# Reading a nanobody interface on an OmpA family protein, one substitution at a time

The surface covered here is a loop-rich patch of an OmpA family protein from Cytophagales. At its center runs the stretch D83, D84, V85, P86, I87 and S88: two acidic residues, then a mostly nonpolar ridge. Around it lie S48, E129 and F130, the acidic E137 beside N136, and the basic R142 and R146. A binder therefore meets negative charge, greasy surface and positive charge within a small area.

Target sequence: MADKEAAVNALKQKVSEALLNFKENDLTVEVKNGKVYVSLAEQLLFNSGSTVVDSKGAEALKKLAQVLKDNQDVNIVVEGHTDDVPISGNNKYLKDNWDLSVLRATSIVRILTNNGASPERVTAAGKGEFSPKASNENAEGRRENRRTEIILTPKLDELFQILETN

The binder is a nanobody, a single antibody domain that reaches its target mainly through three loops, CDR1 to CDR3. Residues are numbered sequentially along each chain.

Starting nanobody: QVQLVESGGGLVQAGGSLRLSCGASGTILSKATNGWYRQASGKQRELVASINTYGKTFYADSVKGRFTISRDNAKNTVYLQMNSLKPEDTAVYYCKALQRDEYGKIAYWGQGTQVTVSS

Here is the predicted structure of the unmutated complex.
């Protein structure tokens, strides 16, 4: 509806302005299907294969968290993605790209919630290698797939529908 | 130390068959994407076939229908069955294991095995 579209565009604008100092290859903000997608590249957030957020990644997440603190009517999904290159190692808690994507999402959730995003509106999820946005056949596409998507949905439910009919 | 060793190369008449093997030590091939590459004299190395950790295969158009990649996890070995061989298949064939460790992306190569197809 028009009010939902306005809320989404306003949210996108606030997020974009908070994150202006980050390069397009590191971070993008766009609207899709009534949601704001903040896509953060692996090179901004993590070393290869790591679940620990780098200092520059933490800076971006803290700025996003402030926007989310100031905009309480937003549901937050943190969705980890990998390329199709298998991981190796003896860590029984990090066996594959499913584990990598989920554990990266939880690391990001901890930063957001430690910096003001209320936990009850946050979901951590991993997609492994199975939701690519580019071809895994070349290095550029694999780089695009190594990302975290933070998906922001305004809480404009059936109450808005009721108000519209009156 | 990771080591990949190819075997099964040799001289074969056109139309014949060969089976290449790639044995590994120091890594588990079922936890890597495994590939066969070839390099003809004076040409660039090209991907021939690959198999990922889920068993999904890829073949170059030039070999599709003639070559089959497979993996025996118990023997930690990757195979390339080459049928209906042509003189243009003549090359050094290399085994590759691709996986990312805690320090970054790592690719391991074998030393290669020569395949020569006579007309």
């Amino acid at each position: 509806m028009a009010d939902k579209e306005a809320a989404v565009n306003a949210l996108k604008q606030k997020v974009s302005e908070a994150l202006l100092n980050f390069k397009e290859n590191d971070l993008t903000v766009e609207v899709k299907n009534g949601k704001v997608y903040v896509s953060l590249a692996e090179q901004l957030l993590f070393n290869s294969g790591s679940t620990v957020v780098d200092s520059k990644g933490a800076e971006a997440l803290k700025k996003l968290a402030q926007v989310l603190k100031d905009n309480q009517d937003v549901n937050i999904v943190v969705e980890g993605h990998t390329d199709d290159v298998p991981i190796s190692g003896n860590n029984k808690y990090l066996k594959d790209n499913w584990d990598l994507s989920v554990l990266r999402a939880t690391s990001i959730v901890r930063i957001l919630t430690n910096n003001g995003a209320s936990p009850e509106r946050v979901t951590a999820a991993g997609k492994g290698e199975f939701s690519p946005k580019a071809s895994n056949e070349n290095a550029e596409g694999r780089r695009e797939n190594r990302r975290t998507e933070i998906i922001l949905t305004p809480k404009l439910d059936e109450l808005f529908q009721i108000l519209e009919t009156n | 130390q990771v080591q990949l060793v190819e075997s099964g190369g040799g001289l074969v008449q056109a139309g014949g068959s060969l089976r290449l093997s790639c044995g590994a030590s120091g890594t588990i091939l079922s936890k890597a994407t495994n590939g066969w590459y070839r390099q003809a004299s004076g040409k660039q190395r090209e991907l021939v076939a690959s198999i990922n950790t889920y068993g999904k295969t890829f073949y170059a158009d030039s070999v599709k229908g003639r070559f089959t990649i497979s993996r025996d996890n118990a023997k930690n070995t990757v195979y390339l069955q080459m049928n209906s061989l042509k003189p243009e298949d003549t090359a050094v064939y290399y085994c590759k294991a691709l996986q990312r460790d805690e320090y970054g992306k790592i690719a391991y190569w074998g030393q290669g095995t020569q395949v020569t197809v006579s007309s």

In the starting model, the binder's T33 (CDR1) and T53 (CDR2) rest on the target's P86, and Y54 (CDR2) lies against F130. In CDR3, L98 covers V85, Q99 meets S88, and R100 forms a salt bridge with D83 while sitting close to the like-charged R146. K105 is likewise near R142, another positive charge.

Every structure and outcome below is a computer model's reading of the interface, not a laboratory measurement.

## Step 1: Y54V/G104D/K105V

The substitutions span two loops. In the starting design, which is the current lead, Y54 lies against the target's F130, G104 only grazes S48, and K105 sits near the like-charged R142.

The triple variant is expected to be a much weaker binder, so the lead is unchanged. The model finds no placement it trusts, leaving no new contacts to interpret. Removing K105's positive charge near R142 might have seemed favorable, but the contacts do not show which substitution does the damage.

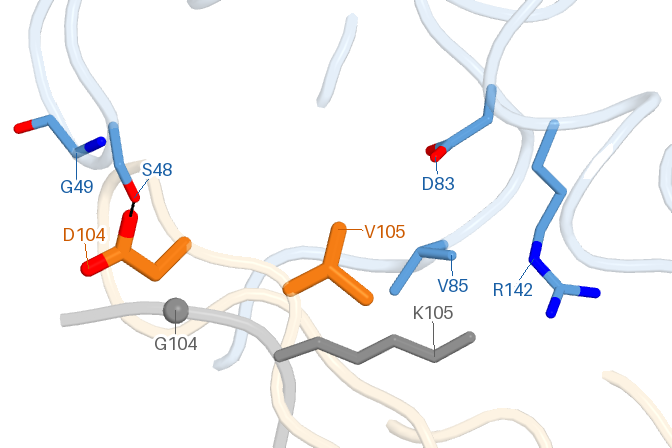
Close-up of K105V and G104D near the target's S48, V85 and R142, with old side chains gray, new ones orange and target residues blue. Throughout, dashed lines are the polar contacts of just the one model drawn; the description keeps to bonds found in a majority of the models.

## Step 2: L98Q/Q99Y/E102L

All three positions are in CDR3. In the lead, L98 covers the target's V85, Q99 meets S88, and E102 lightly touches S48 and S88.

Binding is predicted to be severely impaired, and none of the three is kept. Again the nanobody has no reliable placement. One plausible cost is L98Q, which puts a polar side chain where a greasy one met nonpolar V85, though the other two changes may contribute.

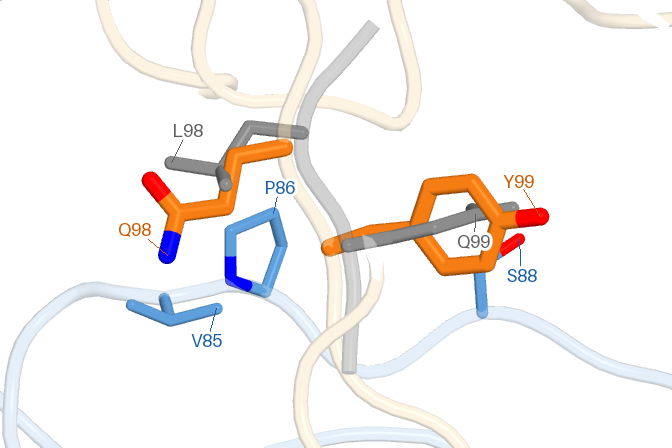
Close-up of Q99Y and L98Q, with the target's V85, P86 and S88.

## Step 3: K31F/Q99L

This pair joins CDR1 to CDR3. K31 makes slight contact with the target's P86 and I87, while Q99 rests against S88.

The pair is expected to reduce affinity, and the starting design remains the lead. The model cannot settle on a position for the variant. Both substitutions make the binder greasier, but nothing in the contacts says which one hurts, or why.

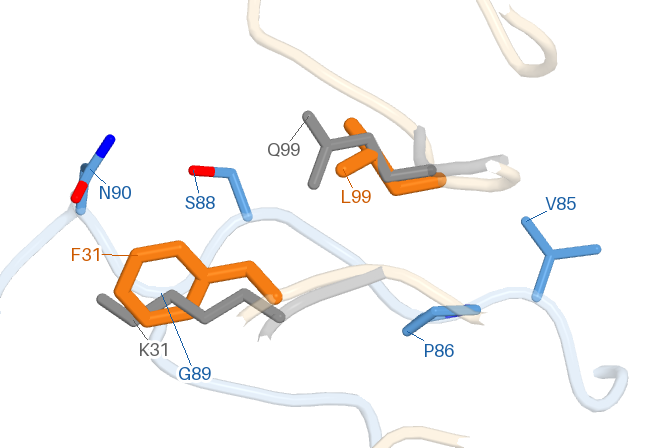
Close-up of K31F and Q99L, with the target's V85, P86, S88 and N90 among the residues drawn.

## Step 4: T33R/R100Y/K105L

T33 rests on the target's P86. R100 pairs with D83, lies along V85 and I87, and sits near R146; its backbone also hydrogen-bonds with P86 and S88. K105 is close to R142.

This variant is predicted to improve binding and becomes the current lead, carrying all three substitutions forward. R33 now forms salt bridges with D84 and E137 and lies against D84 and N136. Y100 hydrogen-bonds to D83 and R146, still covers V85 and I87, and keeps the backbone bonds. L105 just brushes V85. Elsewhere, the binder's S50 and N52 gain hydrogen bonds to E137 and D84, and Y54 reaches E129.

A likely contributor is the positive R33 meeting two acidic target residues, but the three substitutions share the credit.

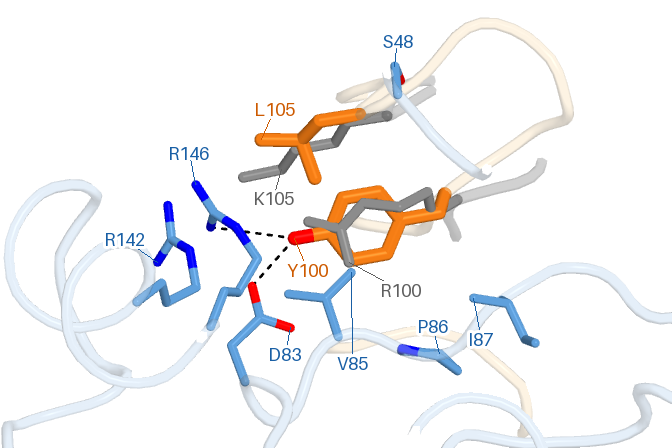
Close-up of R100Y and K105L, with the target's D83, V85, I87, R142 and R146 among the residues drawn.

## Step 5: F58S/Y100I

F58, in CDR2, lies against the target's E137. Y100 has the contacts just described: hydrogen bonds to D83 and R146, and packing along D83, V85 and I87.

The double variant is expected to be a far weaker binder; the lead keeps F58 and Y100. No dependable placement emerges. Isoleucine is greasy enough for V85 and I87, but its side chain cannot hydrogen-bond to D83 or R146, which probably matters. The loss of F58's ring is a second possible cause that this step cannot separate.

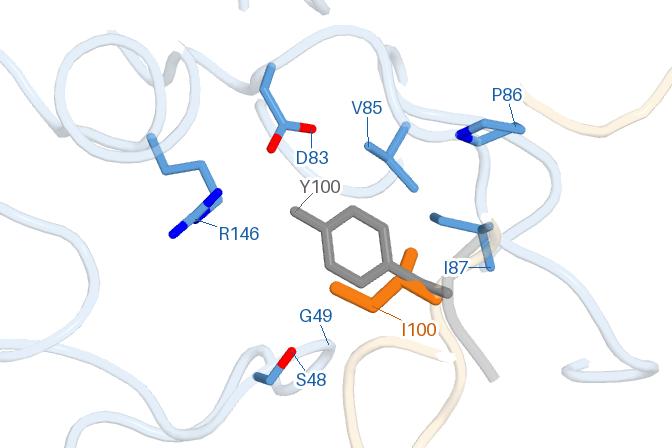
Close-up of Y100I, with the target's D83, V85, I87 and R146 among the residues drawn.

## Step 6: Y103P

This single CDR3 substitution replaces a tyrosine that makes only glancing contact with the target's S48.

It is predicted to be harmful, and Y103 stays. P103 grazes S48 just as the tyrosine did, so the contacts do not explain the loss. Proline restricts the backbone, and a less adaptable CDR3 is one possible reason.

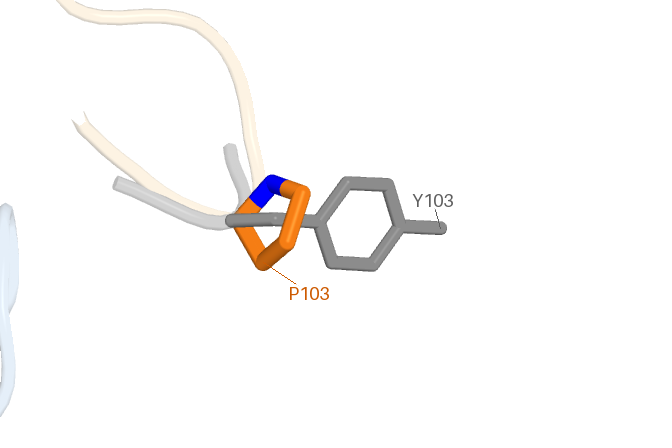
Close-up of Y103P; no target residue is close enough to be drawn.

## Step 7: A32N/G104E

A32, in CDR1, lightly touches the target's P86. G104, in CDR3, has a similarly slight contact with S48.

The pair is predicted to be harmless, with no real change in binding, and it is not carried forward. N32 still touches P86 only lightly, and E104 has no lasting contact. Around them, the binder's L47 settles against E137, while Y103 packs against G49 and its backbone hydrogen-bonds to S48. These additions bring no predicted benefit, and the contacts do not say why.

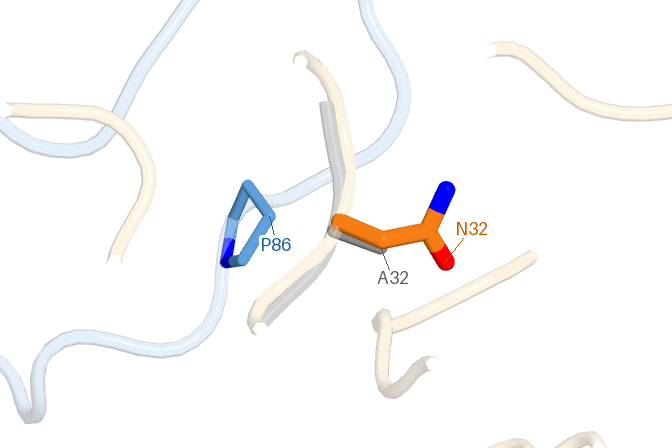
Close-up of A32N beside the target's P86.

## Step 8: Y54A/Q99L

In the current lead, Y54 lies against the target's E129 and F130, and Q99 has only a loose contact with V85 and P86.

Together, these substitutions are expected to enhance affinity, and the variant becomes the new lead with both in place. The smaller A54 still meets F130 but gives up E129. L99 touches V85 and P86 no more firmly than Q99 did, while L47 now rests against E137. Leucine's nonpolar side chain may simply suit the V85 and P86 surface better than glutamine's polar one. Even so, the pair shares the credit, and Q99L was also part of the weaker pair in step 3.

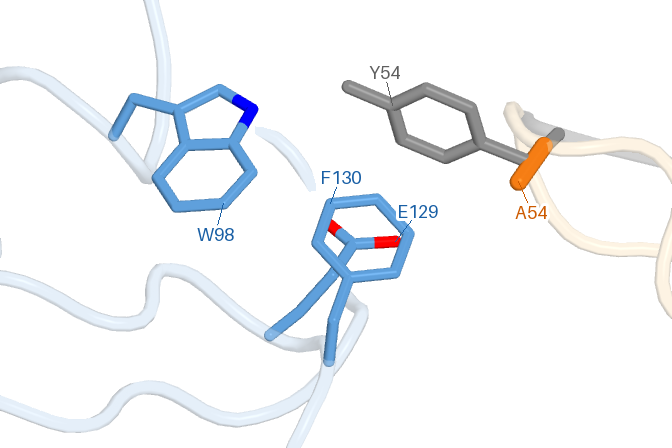
Close-up of Y54A, with the target's W98, E129 and F130.

## Step 9: A32Y

Position 32 is changed again, this time alone. A32 lightly touches the target's P86.

The substitution is predicted to be helpful, and Y32 joins the current lead. Its own contact with P86 remains slight. The visible difference is next door, where the binder's L99 now packs firmly against P86 and S88. The larger aromatic side chain may help hold L99 in place, an inference from the neighboring contacts rather than from any strong contact of Y32 itself.

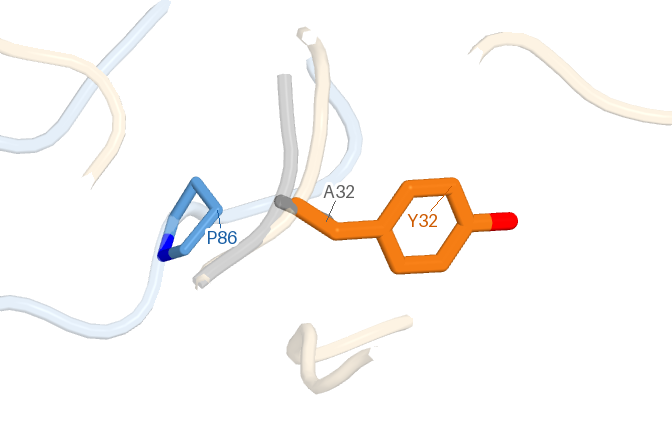
Close-up of A32Y beside the target's P86.

## Step 10: R33P/D101E

R33 forms salt bridges with the target's D84 and E137, and its side chain hydrogen-bonds to the backbone of N136. D101, in CDR3, slightly touches S88.

Binding is predicted to suffer badly, so R33 and D101 both stay. The variant has no trustworthy placement. Proline has no charge to offer D84 and E137, the likeliest cause, whereas D101E at least preserves its charge. The two were still tested together.

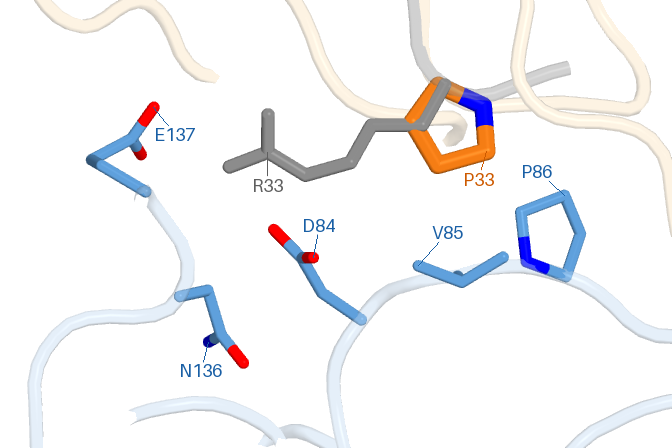
Close-up of R33P laid onto the earlier design's pose, with the target's D84, P86, N136 and E137 among the residues drawn.

## Step 11: R33N/L99K

The same arginine is replaced by a different residue, alongside L99, which packs against the target's P86 and S88.

This variant is expected to be a much weaker binder, and the lead is unchanged. N33 hydrogen-bonds to D84, including its backbone, and rests on P86; K99 hydrogen-bonds to S88. New polar contacts thus appear, but uncharged asparagine cannot replace the salt bridges to D84 and E137. That loss probably weighs heavily, though L99K may add to it.

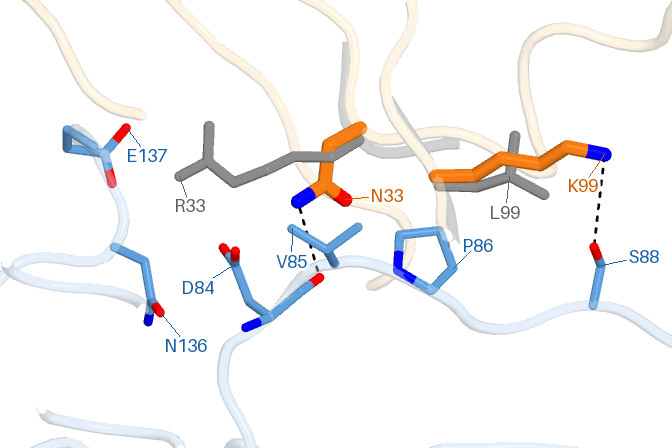
Close-up of R33N and L99K, with the target's D84, P86, S88 and E137 among the residues drawn.

## Step 12: L105I

Here one greasy residue replaces another of the same size. L105 makes a slight contact with the target's V85.

The substitution is predicted to impair binding, and L105 remains. I105 has no lasting contact with the target. Isoleucine branches closer to the backbone, so its different shape may not reach V85 as well, but losing so light a touch hardly accounts for the whole effect.

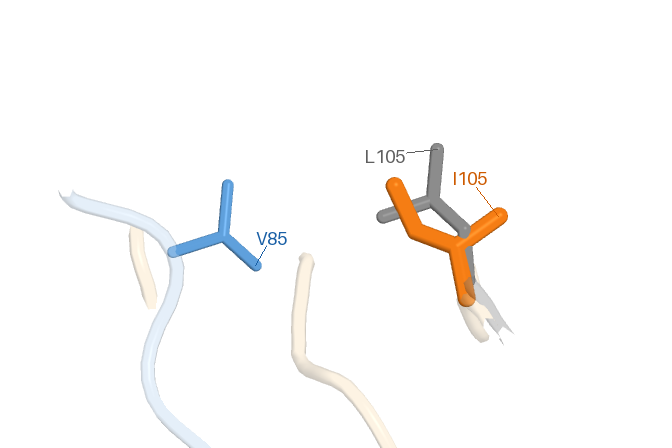
Close-up of L105I beside the target's V85.

## Step 13: N52Y/A54M/F58R

All three positions are in CDR2. N52 hydrogen-bonds to the target's D84, A54 rests against F130, and F58 lies against E137.

The combination is expected to reduce affinity greatly, and none of it is adopted. Some contacts look attractive: Y52 keeps the D84 hydrogen bond and packs there too, R58 forms a salt bridge with E137, and L99 reaches I87. But M54 loses F130, S50 loses its hydrogen bond to E137, and R33 now sits near the like-charged R142. That repulsion is one plausible cost, and the contacts do not apportion blame among the three.

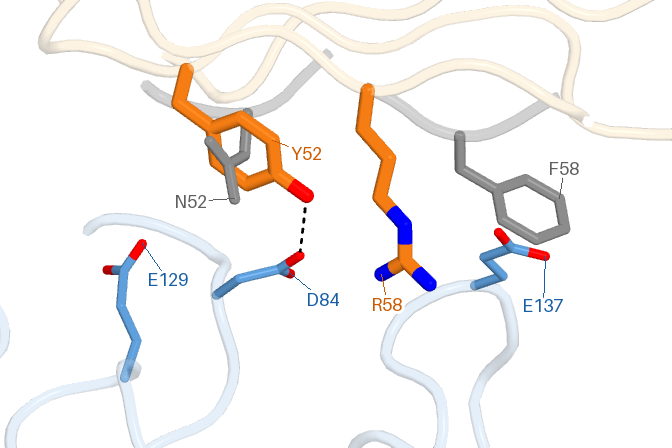
Close-up of N52Y and F58R, with the target's D84, E129 and E137.

## Step 14: L98Y

This substitution tests position 98 alone, where leucine covers the target's V85.

It is predicted to be very harmful, so L98 stays. Y98 still packs against V85, but R33 again lies close to R142. The bulkier tyrosine may disturb how the loops sit together; keeping the V85 contact is evidently not enough.

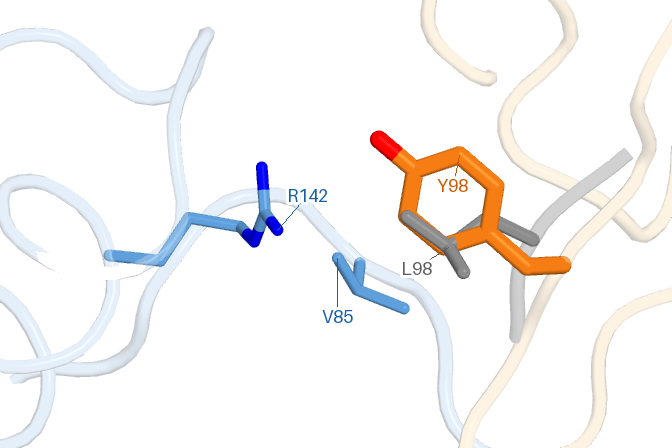
Close-up of L98Y, with the target's V85 and R142.

## Step 15: T53A/L98M/D101S

T53 rests on the target's P86, L98 covers V85, and D101 slightly touches S88.

The trio is predicted to be harmless, leaving binding about where it was, and the lead is retained. M98 still covers V85, and S101 keeps the light contact with S88. A53 only skims P86, and L99 loses its packing there. Methionine is nonpolar like leucine, which may be why V85 accepts it.

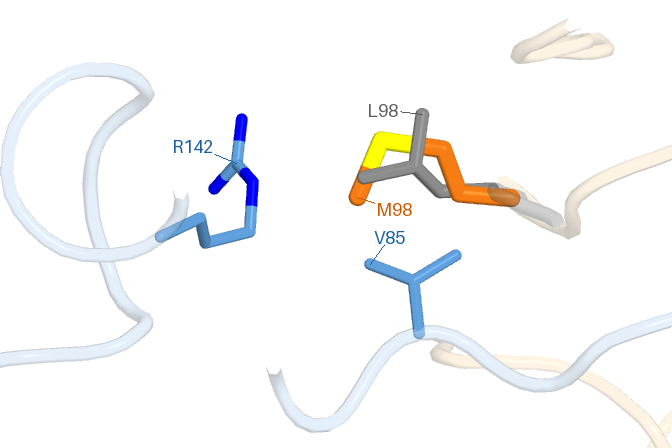
Close-up of L98M, with the target's V85 and R142.

## The best design and what this target wants

The overall best is the lead established in step 9. It carries A32Y, T33R, Y54A, Q99L, R100Y and K105L, and is predicted to bind far better than the starting nanobody.

Best design: QVQLVESGGGLVQAGGSLRLSCGASGTILSKYRNGWYRQASGKQRELVASINTAGKTFYADSVKGRFTISRDNAKNTVYLQMNSLKPEDTAVYYCKALLYDEYGLIAYWGQGTQVTVSS

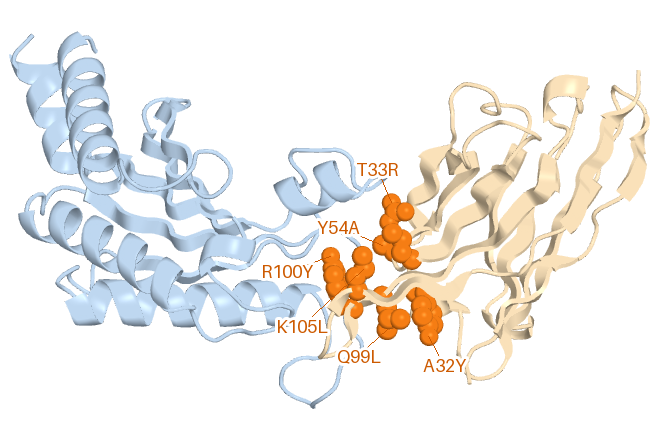
The whole final complex, with the target pale blue, the binder pale orange and the side chains that differ from the start shown as orange spheres.

The predictions favor a positive charge at binder position 33, facing the target's D84 and E137. Both replacements of R33 fare far worse, though each came with a partner. At position 100 they favor tyrosine, which is aromatic and can hydrogen-bond, between D83 and R146 and over V85 and I87.

Position 98 calls for a nonpolar side chain of modest bulk against V85. Leucine serves, methionine is tolerated within a trio, and tyrosine alone is very harmful. Leucine at 99 appears suited to P86 and S88 in the final setting, but its record is mixed. Tyrosine at 32 helps on its own, and leucine at 105 is preferred to isoleucine.

In CDR2, a small alanine at 54 is compatible with F130, while S50 and N52 offer polar partners to E137 and D84. F58 also meets E137, but its replacements were never tested alone.

The predictions advise against losing the charge at 33, placing proline at 103, or bringing R33 close to R142. They also caution against judging a substitution by one attractive contact: a new salt bridge or hydrogen bond can appear in a variant that is predicted to bind much less well overall.